Target, a putative phosphoserine phosphatase 2 from Paracoccaceae: MPFQKFYLLRHGQTEWNVARRLQGRLDSELTQIGQAQALRQAEIMCPVLAKNPNLSILSSPQGRALTTAKIATNAQEFKIMTDPRLREISAGSWDGCYLADIEESHASLFNQARNPFELMFLAPDGEGASAVQTRCEDFLNQQSAPAMLVTHGATLCVLRGILRGLSFDDTLDLGHEQGCVYVIENGKETILR

Starting design, a 63-residue minibinder: SREIEELVRAAYERGQRAGLTSAQAQSIIARIQRADIPEETRRELRRRIVLALELSIEGRRRQ

The site centers on a helical stretch of the target, where nonpolar Ile33, Ala36, Leu39 and Cys46 lie among polar Gln32 and Gln35 and charged Arg40 and Glu43. The binder rests its second and third helices against this surface, with salt bridges from its Arg46 to target Glu43 and from its Glu54 to target Arg40. All structures and effects on binding described here are computer predictions, not measurements.

## Mutant 1: S22A

Binder Ser22, in helix 2, hydrogen bonds to target Gln32 and Gln35 and rests against the latter. Replacing it with alanine is predicted to boost binding greatly, and S22A is carried forward.

Ala22 keeps a backbone hydrogen bond to Gln32 and the packing on Gln35, while the other hydrogen bonds disappear. Those bonds may barely repay the cost of stripping water from the serine hydroxyl, and alanine also suits a helix better.

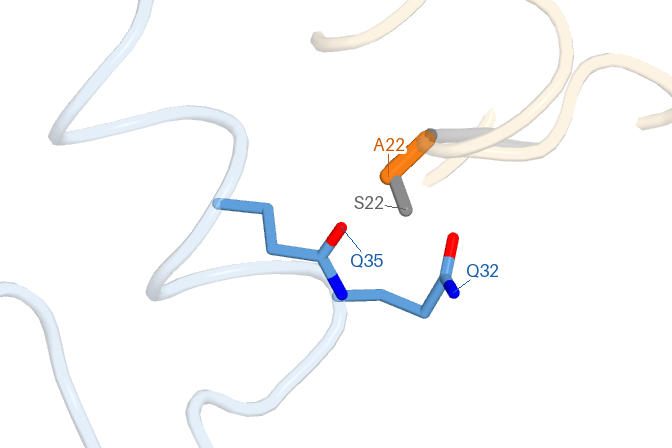
S22A beside target Gln32 and Gln35, with the old side chain in gray, the new one in orange and the target's residues in blue. Here and below, any dashes link polar atoms that lie close in one sampled model; the discussion ignores those that don't recur across predictions.

## Mutant 2: R43E

In the best design so far, Arg43 of binder helix 3 leans on target Pro47. Reversing its charge is computed to be strongly unfavorable, so arginine stays.

The new glutamate only grazes the target's own Glu43. Bringing two carboxylates together probably creates repulsion at this end of the site.

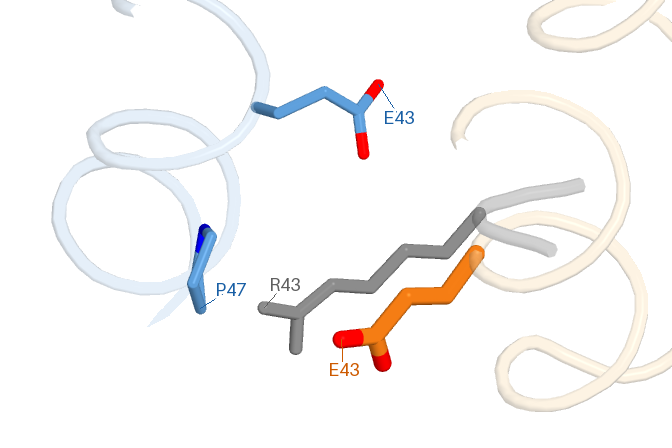
R43E with target Glu43 and Pro47.

## Mutant 3: Q26W

This substitution puts tryptophan in place of binder Gln26, a helix 2 residue that hydrogen bonds to target Gln35 and lies against Leu39 and Ile71. It is predicted to be very harmful and is dropped.

The mutant cannot be placed on the target with confidence, leaving no reliable contacts to interpret. A plausible explanation is that the rigid double ring is too large for the space.

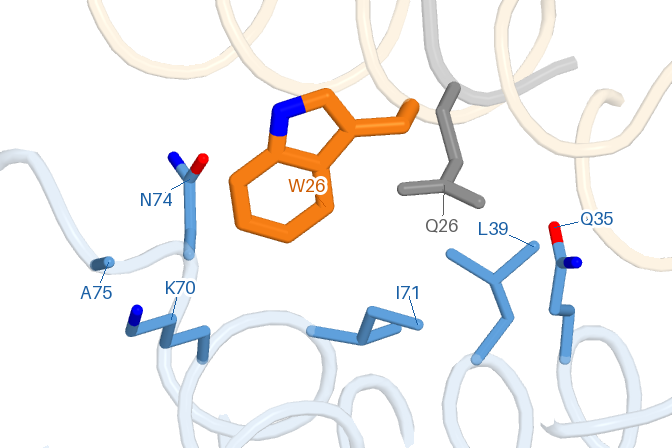
Q26W among target Gln35, Leu39, Lys70, Ile71, Asn74 and Ala75.

## Mutant 4: A22K

Binder Ala22, with its backbone bond to target Gln32 and its contact with Gln35, becomes lysine. The change is predicted to diminish binding sharply, and alanine is retained.

No dependable bound arrangement emerges. Where the chains approach closely enough for a backbone hydrogen bond, there is probably little room for a long, charged side chain.

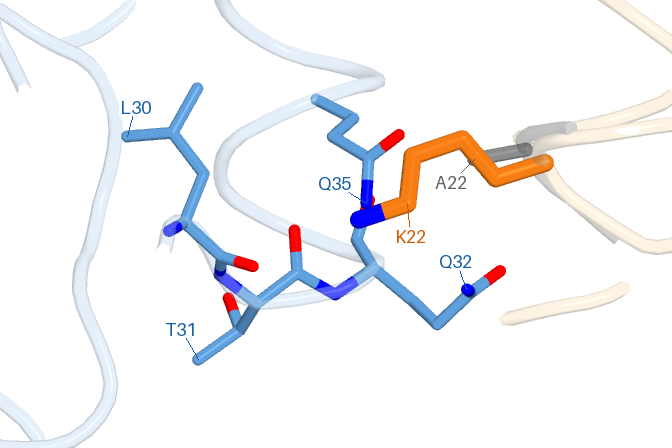
A22K laid onto the earlier design's pose, near target Leu30, Thr31, Gln32 and Gln35.

## Mutant 5: R46T

Arg46 in binder helix 3 forms a salt bridge with target Glu43. Threonine in its place is computed to be highly unfavorable and is not kept.

Thr46 makes no consistent contact with the target. It is likely too short to span the gap that arginine crosses, and its branching next to the backbone may also weaken the helix.

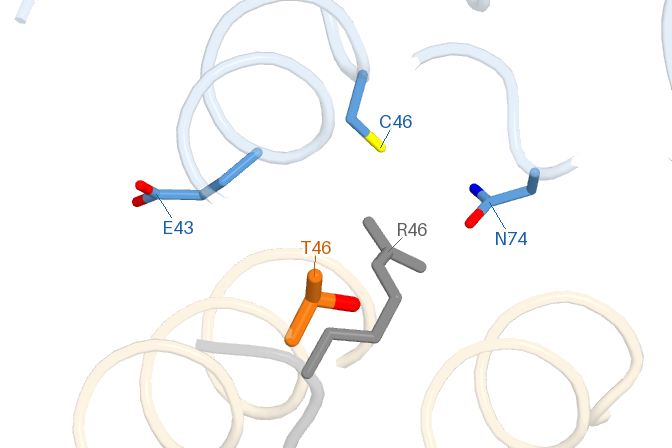
R46T with target Glu43, Cys46 and Asn74.

## Mutant 6: Q26I

Isoleucine now replaces binder Gln26, the hydrogen-bond partner of target Gln35 and a neighbor of Leu39 and Ile71. This is predicted to be helpful, making S22A+Q26I the best design so far.

Ile26 gives up the hydrogen bond but still sits against Leu39 and Ile71, and binder Gln33 gains a contact with target Asn74. Two aliphatic neighbors probably prefer a hydrocarbon to an amide. Taken with the tryptophan result, this suggests that size and shape matter as well as hydrophobicity.

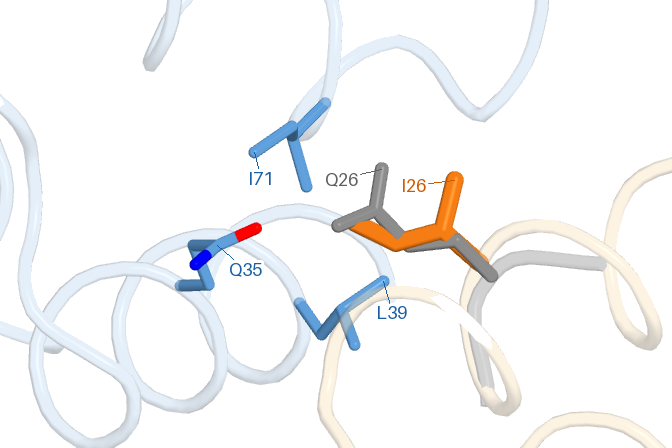
Q26I beside target Gln35, Leu39 and Ile71.

## Mutant 7: V50M

Binder Val50, in helix 3, nestles against target Leu39 and Arg40. Lengthening it to methionine is predicted to diminish binding greatly, so valine remains.

Met50 holds on to Leu39 but loses Arg40. Elsewhere, binder Ile26 meets target Gln35, and binder Arg60 hydrogen bonds to target Gln32. The longer side chain may shift the binder out of a snug fit, which would explain why new contacts appear without any overall benefit.

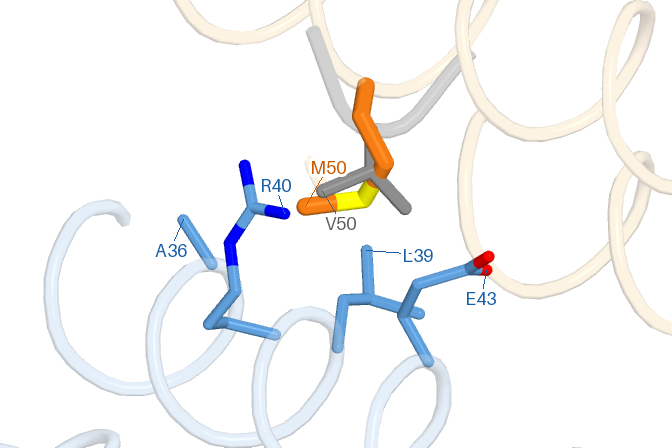
V50M with target Ala36, Leu39, Arg40 and Glu43.

## Mutant 8: R43M

Binder Arg43, which at this stage only brushes target Glu43, is changed to methionine. The substitution is predicted to be harmless but brings no clear gain, and it is not adopted.

Met43 makes the same glancing contact, while binder Val50 picks up packing against target Glu43. Since the positive charge appears dispensable, the penalty for R43E more likely comes from adding a negative one.

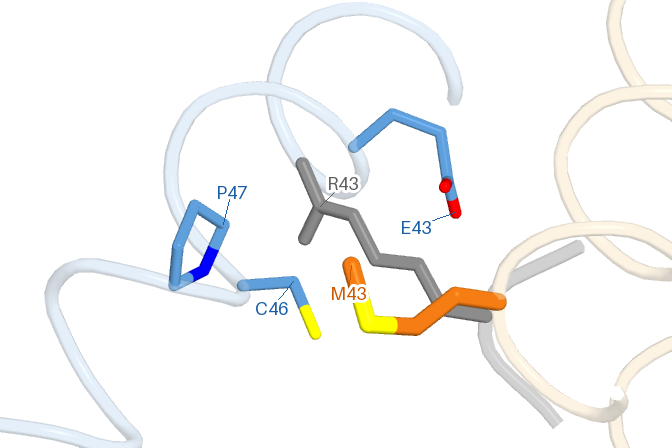
R43M near target Glu43, Cys46 and Pro47.

## Mutant 9: I29F

Ile29 in binder helix 2 touches target Leu39. Exchanging it for phenylalanine is computed to be strongly favorable, and the best design so far becomes S22A+Q26I+I29F.

The ring keeps Leu39 and extends across target Ala42, Glu43 and Cys46. Binder Val50 also gains contact with target Glu43, while binder Arg46 loses its salt bridge to that residue. Phenylalanine seems to cover a largely nonpolar patch beyond isoleucine's reach, and that packing apparently outweighs the lost ion pair.

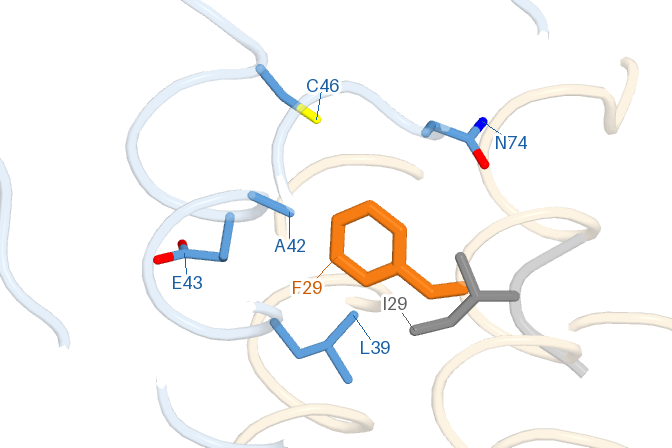
I29F with target Leu39, Ala42, Glu43, Cys46 and Asn74.

## Mutant 10: R47T

Here threonine replaces Arg47 of binder helix 3, which has only a marginal contact with target Glu43. Predicted binding is essentially unchanged, and the design keeps arginine.

Thr47 forms a hydrogen bond to the same glutamate. Water competes well for polar groups at the rim of an interface, which may be why the new bond adds so little.

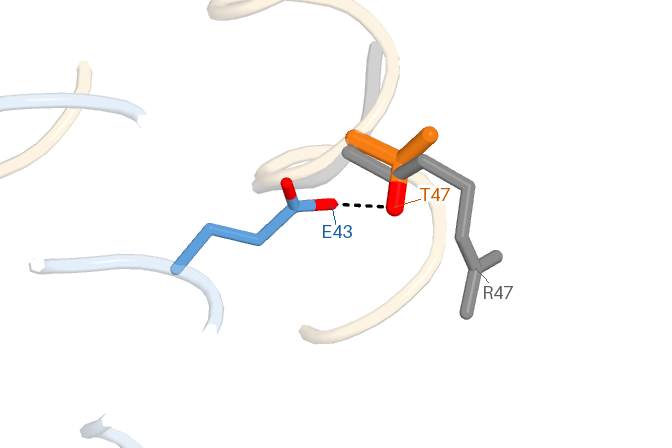
R47T beside target Glu43.

## Mutant 11: A30R

Binder Ala30, in helix 2, lies just within reach of target Asn74. Arginine at this position is computed to be neutral and is not carried forward.

Arg30 skims target Lys70, Asn74 and Ala75 without settling against any of them. The position is probably open enough to solvent to accept a long side chain at little cost or benefit.

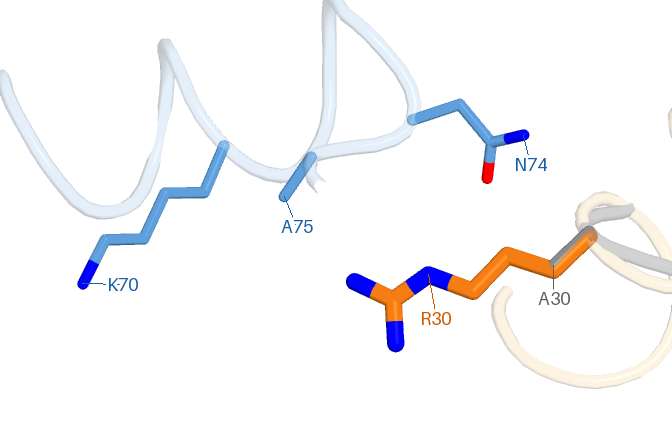
A30R near target Lys70, Asn74 and Ala75.

## Mutant 12: Q33M

Gln33 of binder helix 2, in light contact with target Cys46 and Asn74, becomes methionine. The swap is predicted to be harmless, with no real advantage, so glutamine stays.

Met33 does pack against target Cys46 and Gln76. The contacts alone do not explain why this closer fit makes no difference.

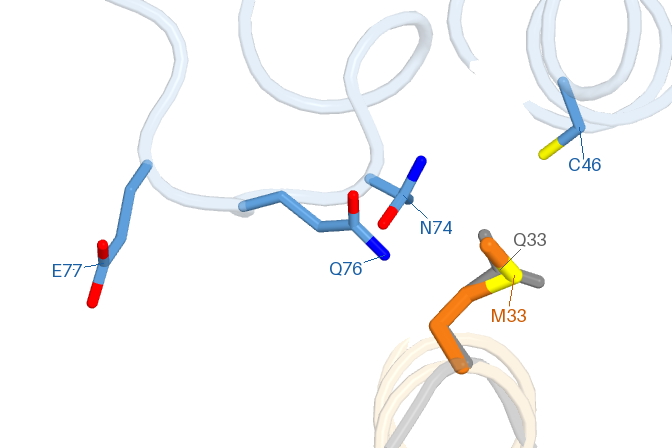
Q33M with target Cys46, Asn74, Gln76 and Glu77.

## Mutant 13: V50E

Binder Val50 now rests against target Leu39, Arg40 and Glu43. Glutamate here is predicted to be severely harmful and is rejected.

The model offers no trustworthy placement for this mutant. Although target Arg40 might look like a salt-bridge partner, the carboxylate would probably be partly buried beside Leu39 and close to the negative charge of Glu43.

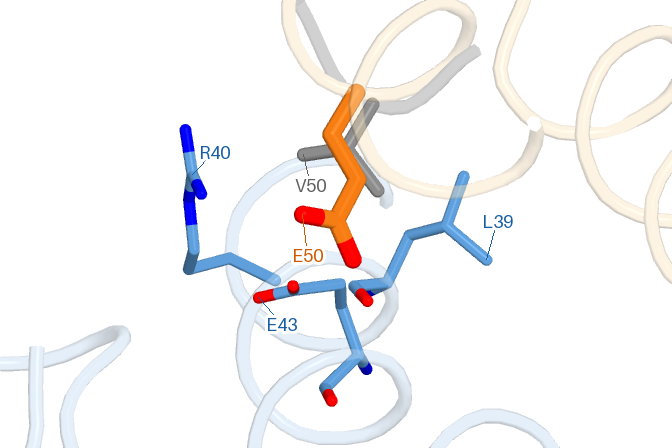
V50E laid onto the earlier design's pose, with target Leu39, Arg40 and Glu43.

## Mutant 14: L53F

Leu53 in binder helix 3 sits over target Ala36. Enlarging it to phenylalanine is predicted to diminish binding, and leucine is retained.

Phe53 reaches target Gln35 as well as Ala36, and binder Arg60 gains a hydrogen bond to target Gln32. However, binder Ala22 loses its backbone bond to Gln32, and binder Ile26 comes away from target Leu39. The ring appears to act as a wedge, disturbing the contacts of the neighboring helix.

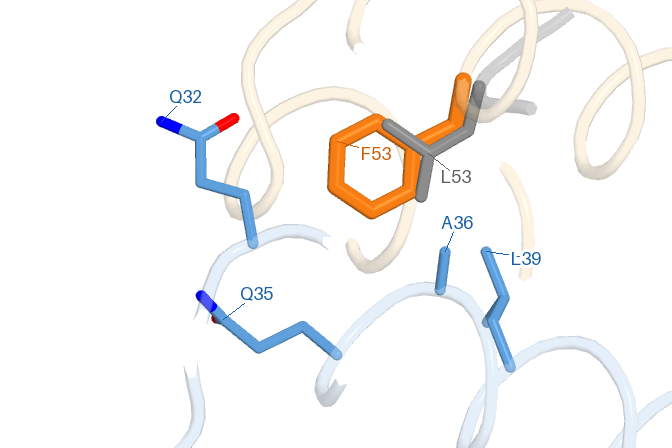
L53F among target Gln32, Gln35, Ala36 and Leu39.

## Mutant 15: A22D

Aspartate replaces binder Ala22, which has a backbone hydrogen bond to target Gln32 and lies against Gln35. The result is computed to be very unfavorable, so alanine stays.

Asp22 still touches Gln35, but the backbone bond is gone, and binder Arg60 bonds to Gln32 instead. Aspartate is costly to dehydrate and a poor helix former. Together with serine and lysine, it suggests that this spot prefers a small, nonpolar residue.

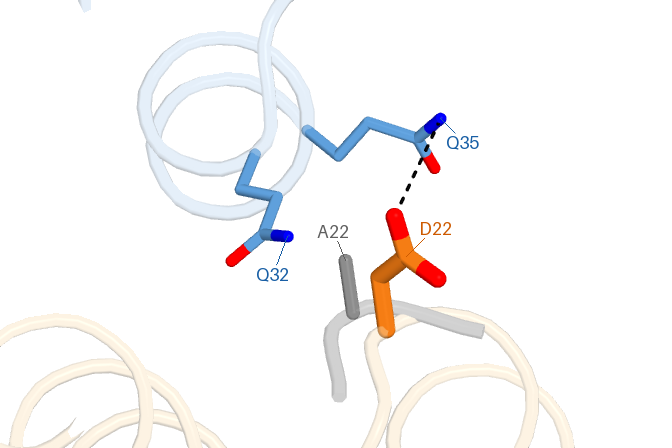
A22D beside target Gln32 and Gln35.

## What the target wants

The best design overall is S22A+Q26I+I29F, which has a confidently modeled interface and is predicted to bind far better than the start: SREIEELVRAAYERGQRAGLTAAQAISIFARIQRADIPEETRRELRRRIVLALELSIEGRRRQ

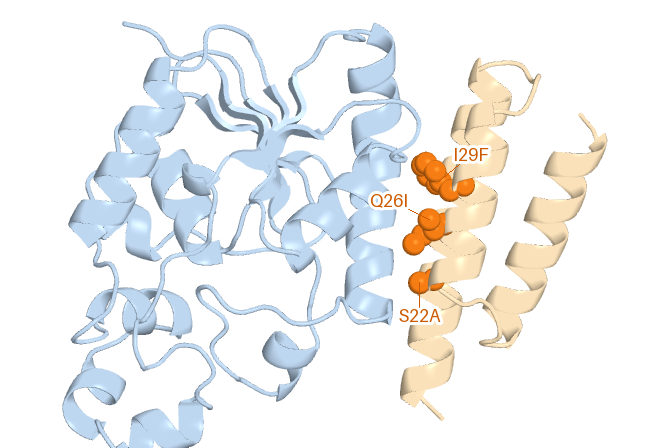
The whole final complex, with the target in pale blue, the binder in pale orange and the side chains that differ from the start as orange spheres.

The predictions favor nonpolar side chains, each sized to its place, around target Leu39. On binder helix 2, this means a small alanine at 22 beside target Gln32 and Gln35, a medium aliphatic residue at 26 against Leu39 and Ile71, and an aromatic ring at 29 stretching toward Ala42 and Cys46.

On binder helix 3, they favor compact valine at 50 and leucine at 53. Arginine is preferred to threonine at 46, although that comparison precedes I29F, and in the final design Arg46 rests on target Cys46. Binder Glu54 pairs with target Arg40, and binder Ile57 covers target Gln32 and Ile33, but no mutant tests either. Binder positions 30, 33 and 47 are indifferent to the substitutions tried, and 43 accepts methionine.

The changes to avoid in the binder, by these predictions, are a polar or charged residue at 22, negative charge at 43 or 50, and excess bulk at 26, 50 or 53.